Designing a minibinder against the bacterial protein GlcG

The target, GlcG: MRAITLDEAVKIINETFAEAKRRNAYPLTAVLLDAGGRMKCAMKQDGASLLRFEVSYGKAYAALAMGRESRQVLQKAKDKPLFMQSFMELADGPMFLEGGGQLIRDNEGEVIGAIATTGDTNEVDDLCAIAGIRASGFKTDHDFSEADMRRLNIKRGKPIEDPEKAGKTHLKTV

The starting binder: SSFHNFEAVEKQFKKFMKVAKSIDDKDDMEILIFMAKVFNSYLKTQVGGFFKEDEKKRIKKYYEDLMKAMKEKLKELQ

Here is the predicted structure of the unmutated complex.
């Protein structure tokens, strides 16, 4: 697993926040971990609460530790709670079982880190992180063919519901 | 933290092996394999600073033995 650079991490978070601003989302906190599960960069938008750092860290670590989106880690916990208990006892970091954590992959599909955001709905958190990764020249679990997903053992899960496509946004402006 | 201590690293690999022996599902085994890779990646960043050469060699062997055992069992699972 190659090391993500600080410049790469800062760019991903900045593009994540740009997407959040475009969506008029609530203020986000972002935490980005390297491939070894250690913090590389953390930033928060103005108005995001301090507690959201620990939540974002736990989402990103959950995604990285299990090798899938944190919303799918939550689903695994619902499906096999005894397995998840054993898995969490092995973890060398906090795990927060909610959507908003995304793997950062290179063009070959290798995981080079994870980012998580917290501040809005889990779906908006995920969509902002995905947009930030893509805008920075990296790949997500959603950016590979079915053949490559099988080869890479990528679990995509159900589509993420996008509030913009459903016409659901926070406080409309005229 | 605790993984600066070689005995803690040995204990952690033994925990991985114990969990691996209890897994009967392909997806659960693939998850554990990936978690072991993340743990080994973390140890590689620490080994130069905290562990002697003989300890580094033992860590490498623990990891190789664990990966071999998990991959062999994965072939048996559907």
């Amino acid at each position: 697993m190659r090391a993500i650079t600080l410049d790469e991490a800062v760019k991903i978070i900045n593009e994540t926040f740009a997407e959040a601003k475009r969506r008029n989302a609530y203020p986000l906190t972002a935490v980005l971990l390297d491939a070894g599960g250690r913090m590389k960069c953390a930033m928060k938008q103005d108005g995001a609460s301090l507690l959201r750092f620990e939540v974002s860290y736990g989402k990103a670590y959950a995604a990285l530790a299990m090798g899938r989106e944190s919303r799918q880690v939550l689903q695994k916990a619902k499906d096999k709670p005894l397995f998840m208990q054993s898995f969490m006892e092995l973890a060398d970091g906090p795990m927060f079982l909610e959507g908003g954590g995304q793997l950062i992959r290179d063009n070959e599909g290798e995981v080079i880190g994870a980012i998580a955001t917290t501040g809005d709905t889990n779906e908006v958190d995920d969509l902002c992180a995905i947009a930030g990764i893509r805008a920075s020249g990296f790949k997500t679990d959603h950016d590979f063919s079915e053949a490559d997903m099988r080869r890479l053992n990528i679990k995509r899960g159900k589509p993420i519901e996008d509030p913009e496509k459903a016409g659901k946004t926070h406080l409309k402006t005229v | 933290s605790s993984f600066h201590n070689f005995e803690a690293v040995e204990k952690q690999f033994k925990k991985f092996m114990k969990v691996a022996k209890s897994i009967d599902d392909k997806d659960d085994m693939e998850i554990l394999i990936f978690m072991a890779k993340v743990f080994n990646s973390y140890l590689k960043t620490q080994v130069g600073g905290f562990f002697k050469e003989d300890e580094k060699k033992r860590i490498k062997k623990y990891y190789e033995d664990l990966m071999k055992a998990m991959k062999e069992k994965l072939k048996e699972l559907q």

All structures and binding outcomes here are computer predictions, not measurements.

Q: Would ordering D28→P give me a better predicted binder than I have now?

A: No, a far worse one. In the binder's second helix, D28 forms salt bridges with target K76 and K80 and rests against F83. With proline, the binder cannot be placed reliably on the target. Proline removes the charge and can distort a helix, and either could be responsible. The starting design remains the running best.

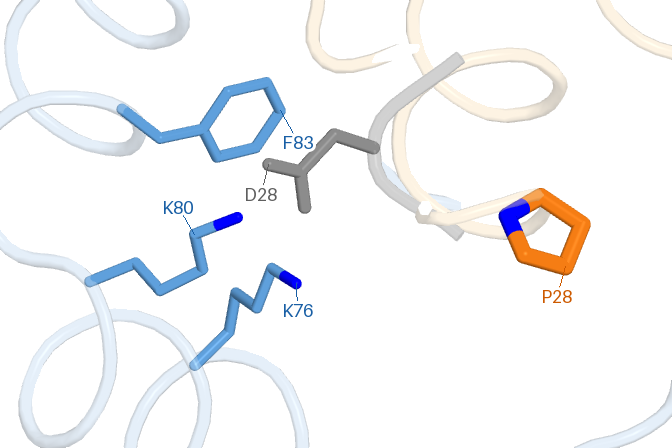
D28→P overlaid on the earlier pose, with the old side chain gray, the new one orange, and target K76, K80 and F83 blue. In every panel, a dashed line is a polar contact in that particular model; only those that persist from model to model count as bonds in the text.

Q: Up, down, or flat: predicted binding after I31→F?

A: Down, sharply. Binder I31, in the second helix, nestles among target M66, R68, K76, F83 and F87. The candidate has no trustworthy bound structure, which suggests that this site fits a compact aliphatic side chain but cannot take a rigid ring. I31 stays.

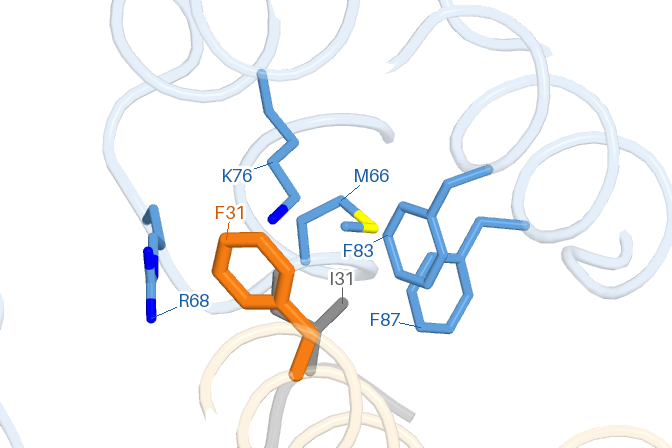
I31→F among target M66, R68, K76, F83 and F87.

Q: With V19→I, is modelled binding tightened or loosened?

A: Seemingly neither. Valine and isoleucine both reach from the binder's first helix to target L90, so the extra carbon finds no new partner. A hydrogen bond appears elsewhere, between binder Q46 and target D34, without evident benefit. The substitution is dropped.

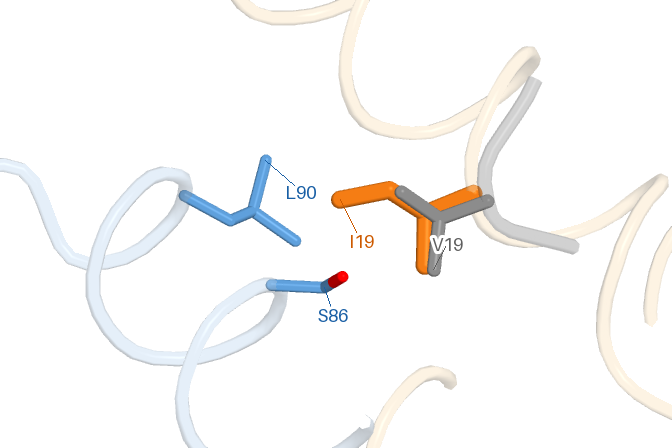
V19→I beside target S86 and L90.

Q: True or false: F34→H would boost the binder's predicted affinity.

A: True, and by a large margin. In the second helix, F34 lies against target M1, G67 and V111. Histidine keeps G67 and V111, exchanges M1 for M66, and forms a hydrogen bond to the backbone of target L64. Binder E30 also settles against target N153. A smaller, polar ring probably suits this spot because it can satisfy a backbone group that phenylalanine cannot. This candidate becomes the running best.

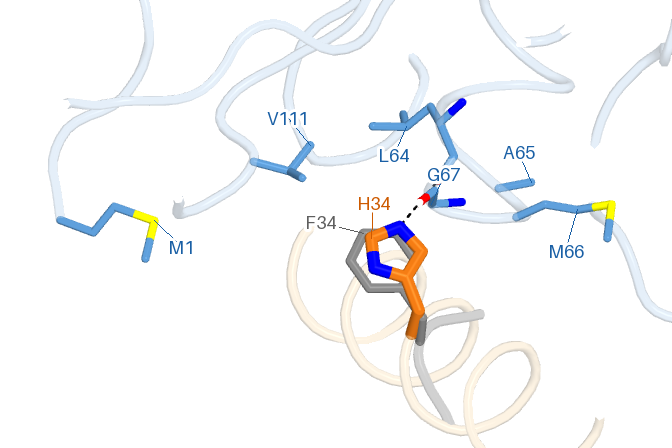
F34→H with target M1, L64, A65, M66, G67 and V111.

Q: Is binding expected to be tighter or looser after F3→R + V38→M + S41→F?

A: Looser. Binder F3, in a loop, touches target D92, whereas arginine finds no lasting partner. In the second helix, M38 adds target Y61 and A65 to valine's contacts with G36 and L64. F41 presses against target M1, R2, A35 and G36, where serine only grazes the last two. Binder Y42 loses target G36. The larger side chains may crowd the interface, but the blame cannot be assigned to any one substitution. None is kept.

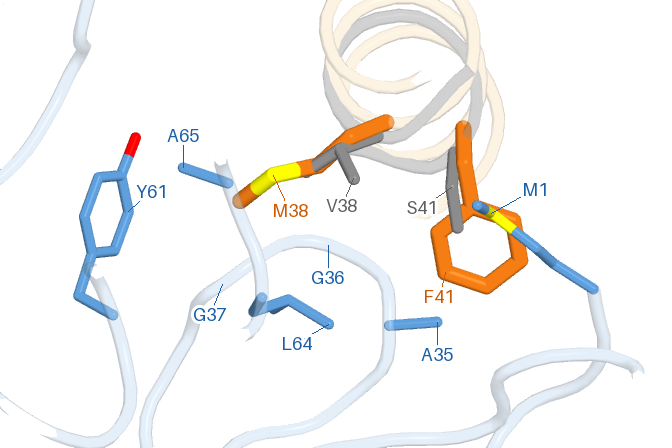
V38→M + S41→F near target M1, A35, G36, Y61, L64 and A65.

Q: Would V19→F help or hurt the modelled interaction?

A: Help. In the running best, binder V19 only brushes target L90. Phenylalanine reaches F83, S86, F87 and L90 along a target helix, while binder M35 shifts from target L90 to A65. The ring seems to cover a largely hydrophobic patch that valine and isoleucine are too short to span. F19 joins H34 in the running best.

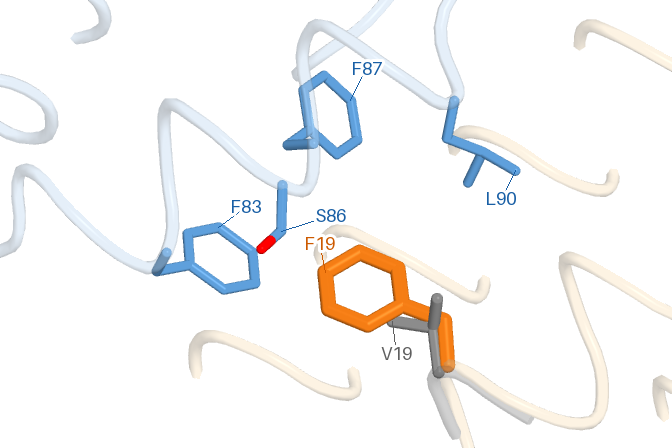
V19→F facing target F83, S86, F87 and L90.

Q: Would ordering S41→V be expected to give me a better binder?

A: No, an equivalent one. Binder S41 touches target A35, and valine adds M1 and G36. Binder M35 trades target A65 for L90. Extra contacts do not always add up to a gain, and S41 stays.

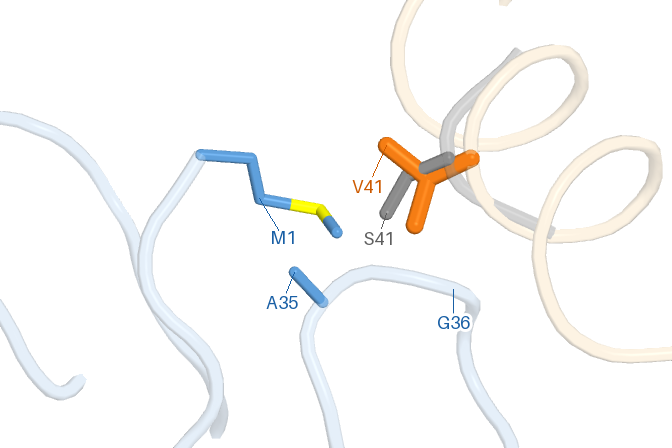
S41→V beside target M1, A35 and G36.

Q: Up, down, or flat: computed binding after F16→I?

A: Flat. Either side chain leans from the first helix onto target L90, so this hydrophobic contact apparently needs no ring. Elsewhere, binder M35 moves from target A65 to L90, and binder Q46 loses target R38. The running best keeps F16.

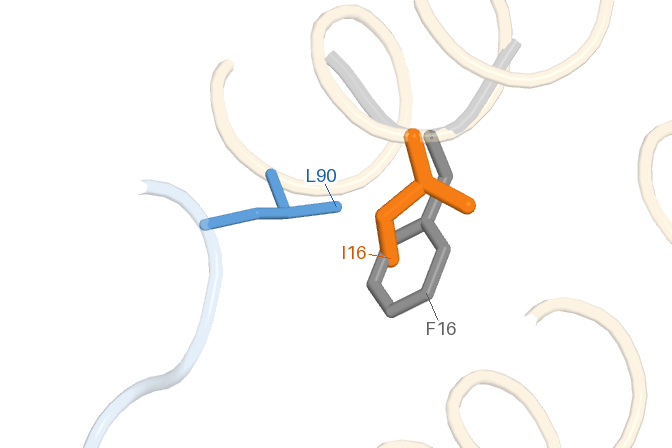
F16→I next to target L90.

Q: With M35→N, is predicted binding tightened or loosened?

A: Greatly loosened, by the look of it. From the second helix, M35 meets target A65, F87 and A91, all nonpolar. Asparagine keeps F87 and forms a hydrogen bond to the backbone of A65, but loses A91. Binder E30, I31 and H34 also lose packing against target N153, K76 and M66, respectively. The hydrogen bond probably cannot repay the loss of hydrophobic bulk. M35 stays.

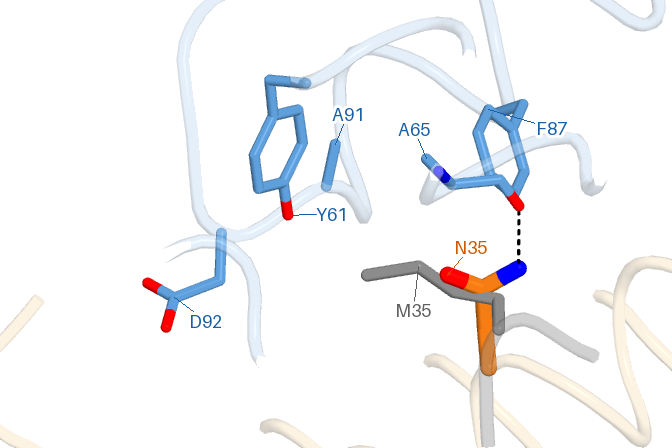
M35→N among target Y61, A65, F87, A91 and D92.

Q: True or false: M35→E would boost the computed affinity.

A: False; it goes down. Glutamate retains methionine's contacts with target A65 and F87 but not A91. Binder H34 gains a hydrogen bond to the backbone of target G67, while binder S41 loses target A35. A negative charge is plausibly costly on this nonpolar patch, close to target D92. The candidate is set aside.

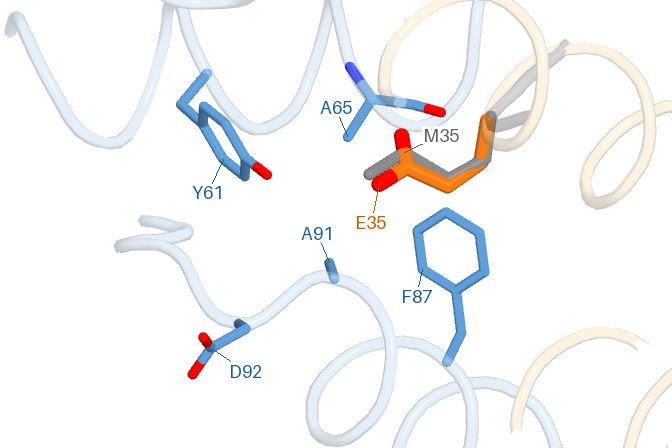
M35→E among target Y61, A65, F87, A91 and D92.

Q: Tighter or looser predicted binding after F3→L?

A: Neither, really. Leucine gives up the contact between binder F3 and target D92 and makes no stable replacement, so that contact seems to contribute little. The running best is unchanged.

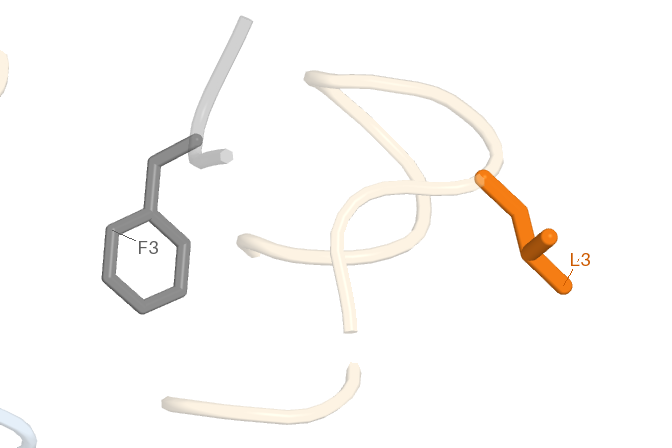
F3→L with the old binder overlaid on the new pose, and no target residue near enough to draw.

Q: Would E30→Q help or hurt the predicted interaction?

A: Neither, really. Binder E30, in the second helix, lies against target N153 and forms a hydrogen bond with it. Glutamine does both too, suggesting that the negative charge is dispensable. The substitution is not carried forward.

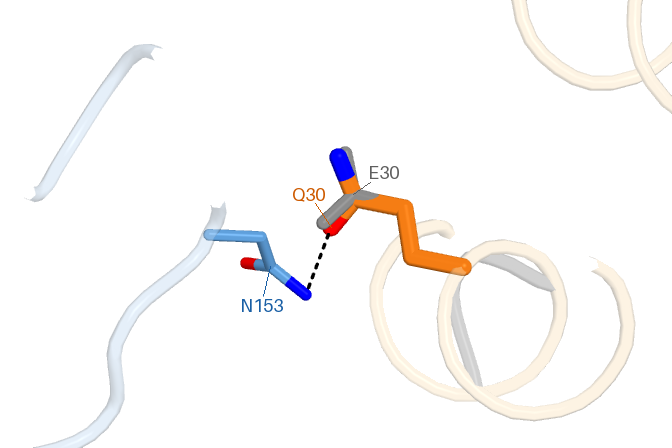
E30→Q beside target N153.

Q: Would ordering E30→R give me a better predicted binder than the running best?

A: No, an equivalent one. Arginine still touches target N153 but lacks the hydrogen bond, and binder Q46 loses target R38. Since even a charge reversal makes little difference, position 30 looks permissive. This candidate is not adopted.

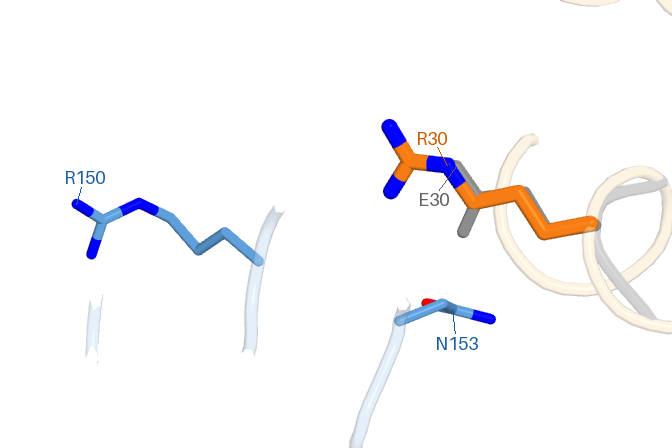
E30→R near target R150 and N153.

Q: Up, down, or flat: modelled binding after K52→S?

A: Flat. Position 52 lies in a binder loop, where neither lysine nor serine holds a contact with the target, which likely explains the indifference. K52 stays.

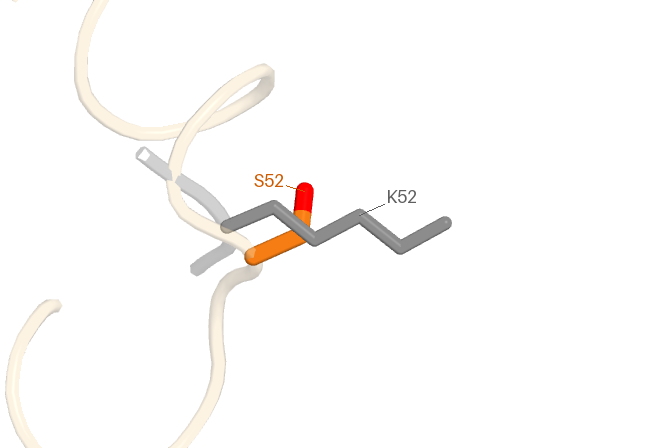
K52→S, with no target residue near enough to draw.

Q: With E30→S + H34→F + Y42→E, is computed binding tightened or loosened?

A: Loosened, by the look of it. Binder S30 only skims target N153, without glutamate's hydrogen bond. F34 keeps target G67 and V111 but loses M66 and the bond to the L64 backbone. Further along the second helix, Y42 touches target G36 and R38; glutamate keeps G36 and forms a salt bridge with R38. Binder M35 also shifts from target A65 to L90. Losing histidine is the likeliest cause, given its earlier effect alone, though this candidate does not separate the substitutions. All are dropped.

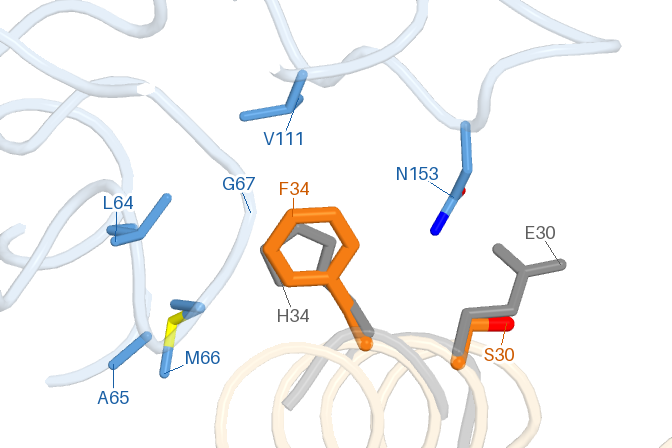
E30→S + H34→F with target L64, A65, M66, G67, V111 and N153.

Q: True or false: E30→R + M35→Y + Q46→S would boost the predicted affinity.

A: True, it goes up. Binder Y35 keeps methionine's contacts with target A65, F87 and A91 and adds L90. It also forms hydrogen bonds with target Y61 and with both the side chain and backbone of D92. Binder R30 touches target N153 without glutamate's hydrogen bond, and S46, in the second helix, retains only a trace of glutamine's contact with target R38.

Tyrosine plausibly offers a ring to the nonpolar patch and a hydroxyl to its polar rim. E30→R alone changes little, but neither M35→Y nor Q46→S is tested singly, so the credit remains uncertain. All three enter the running best.

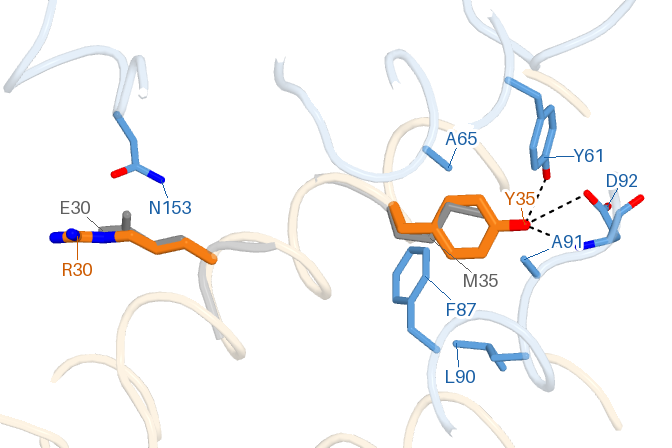
E30→R + M35→Y with target Y61, A65, F87, L90, A91, D92 and N153.

Q: Tighter or looser modelled binding after F3→Y?

A: Neither, really. Both rings rest against target D92, and the added hydroxyl makes no new bond to the target. F3 stays.

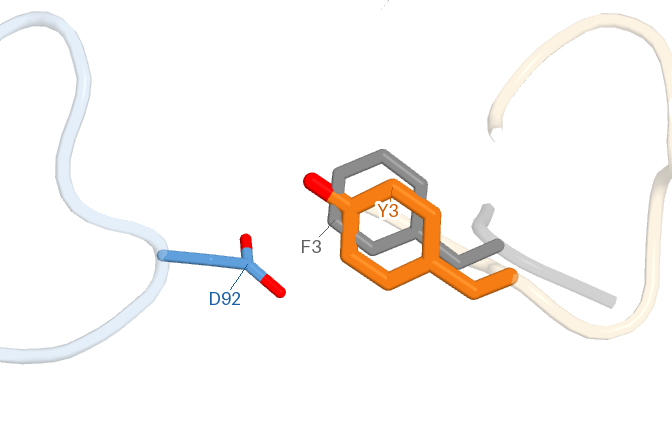
F3→Y next to target D92.

Q: Would D28→Y help or hurt the computed interaction?

A: Hurt. Tyrosine still lies against target K80 and F83 but forfeits aspartate's salt bridges to K76 and K80. Binder D27 also loses its salt bridge to target K155, and binder I31 and H34 lose target K76 and M66, respectively. Tyrosine lacks proline's backbone constraint, so the two results together suggest that the negative charge itself matters. D28 stays.

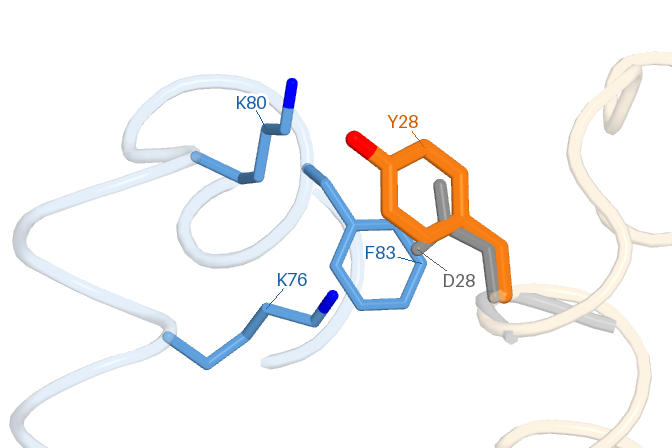
D28→Y facing target K76, K80 and F83.

The best design overall carries V19→F + E30→R + F34→H + M35→Y + Q46→S. It is predicted to bind far better than the starting design, and its interface is modelled with confidence.

Its sequence: SSFHNFEAVEKQFKKFMKFAKSIDDKDDMRILIHYAKVFNSYLKTSVGGFFKEDEKKRIKKYYEDLMKAMKEKLKELQ

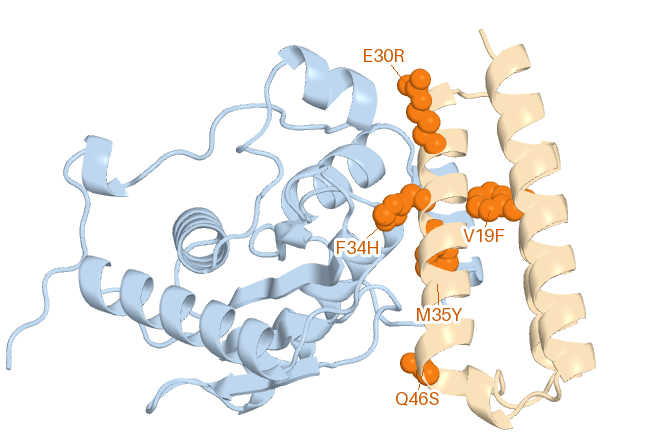
The final complex, with the target pale blue, the binder pale orange, and side chains that differ from the start as orange spheres.

The predictions favor a binder that covers the target's hydrophobic stretch of F83, F87 and L90 with well-fitted side chains. That means an aromatic ring at binder position 19, a compact isoleucine at 31, and a sizeable, mostly nonpolar residue at 35, where the best design's tyrosine also bonds to target Y61 and D92.

Around that core, they favor specific polar partners: histidine at binder position 34 for the backbone of target L64, and aspartate at 28 for target K76 and K80. Binder D25 and D27 also form salt bridges with the target's basic residues, though neither is varied. Binder positions 3, 16, 30, 41 and 52 tolerate the single substitutions tried, without gaining from them.

The predictions argue against proline or loss of the charge at binder position 28, phenylalanine at 31 or 34, and asparagine or glutamate at 35. Enlarging 38 and 41 together is also suspect, although it is tested only alongside another substitution. Throughout, they favor a match in shape and chemistry over simply touching more of the target.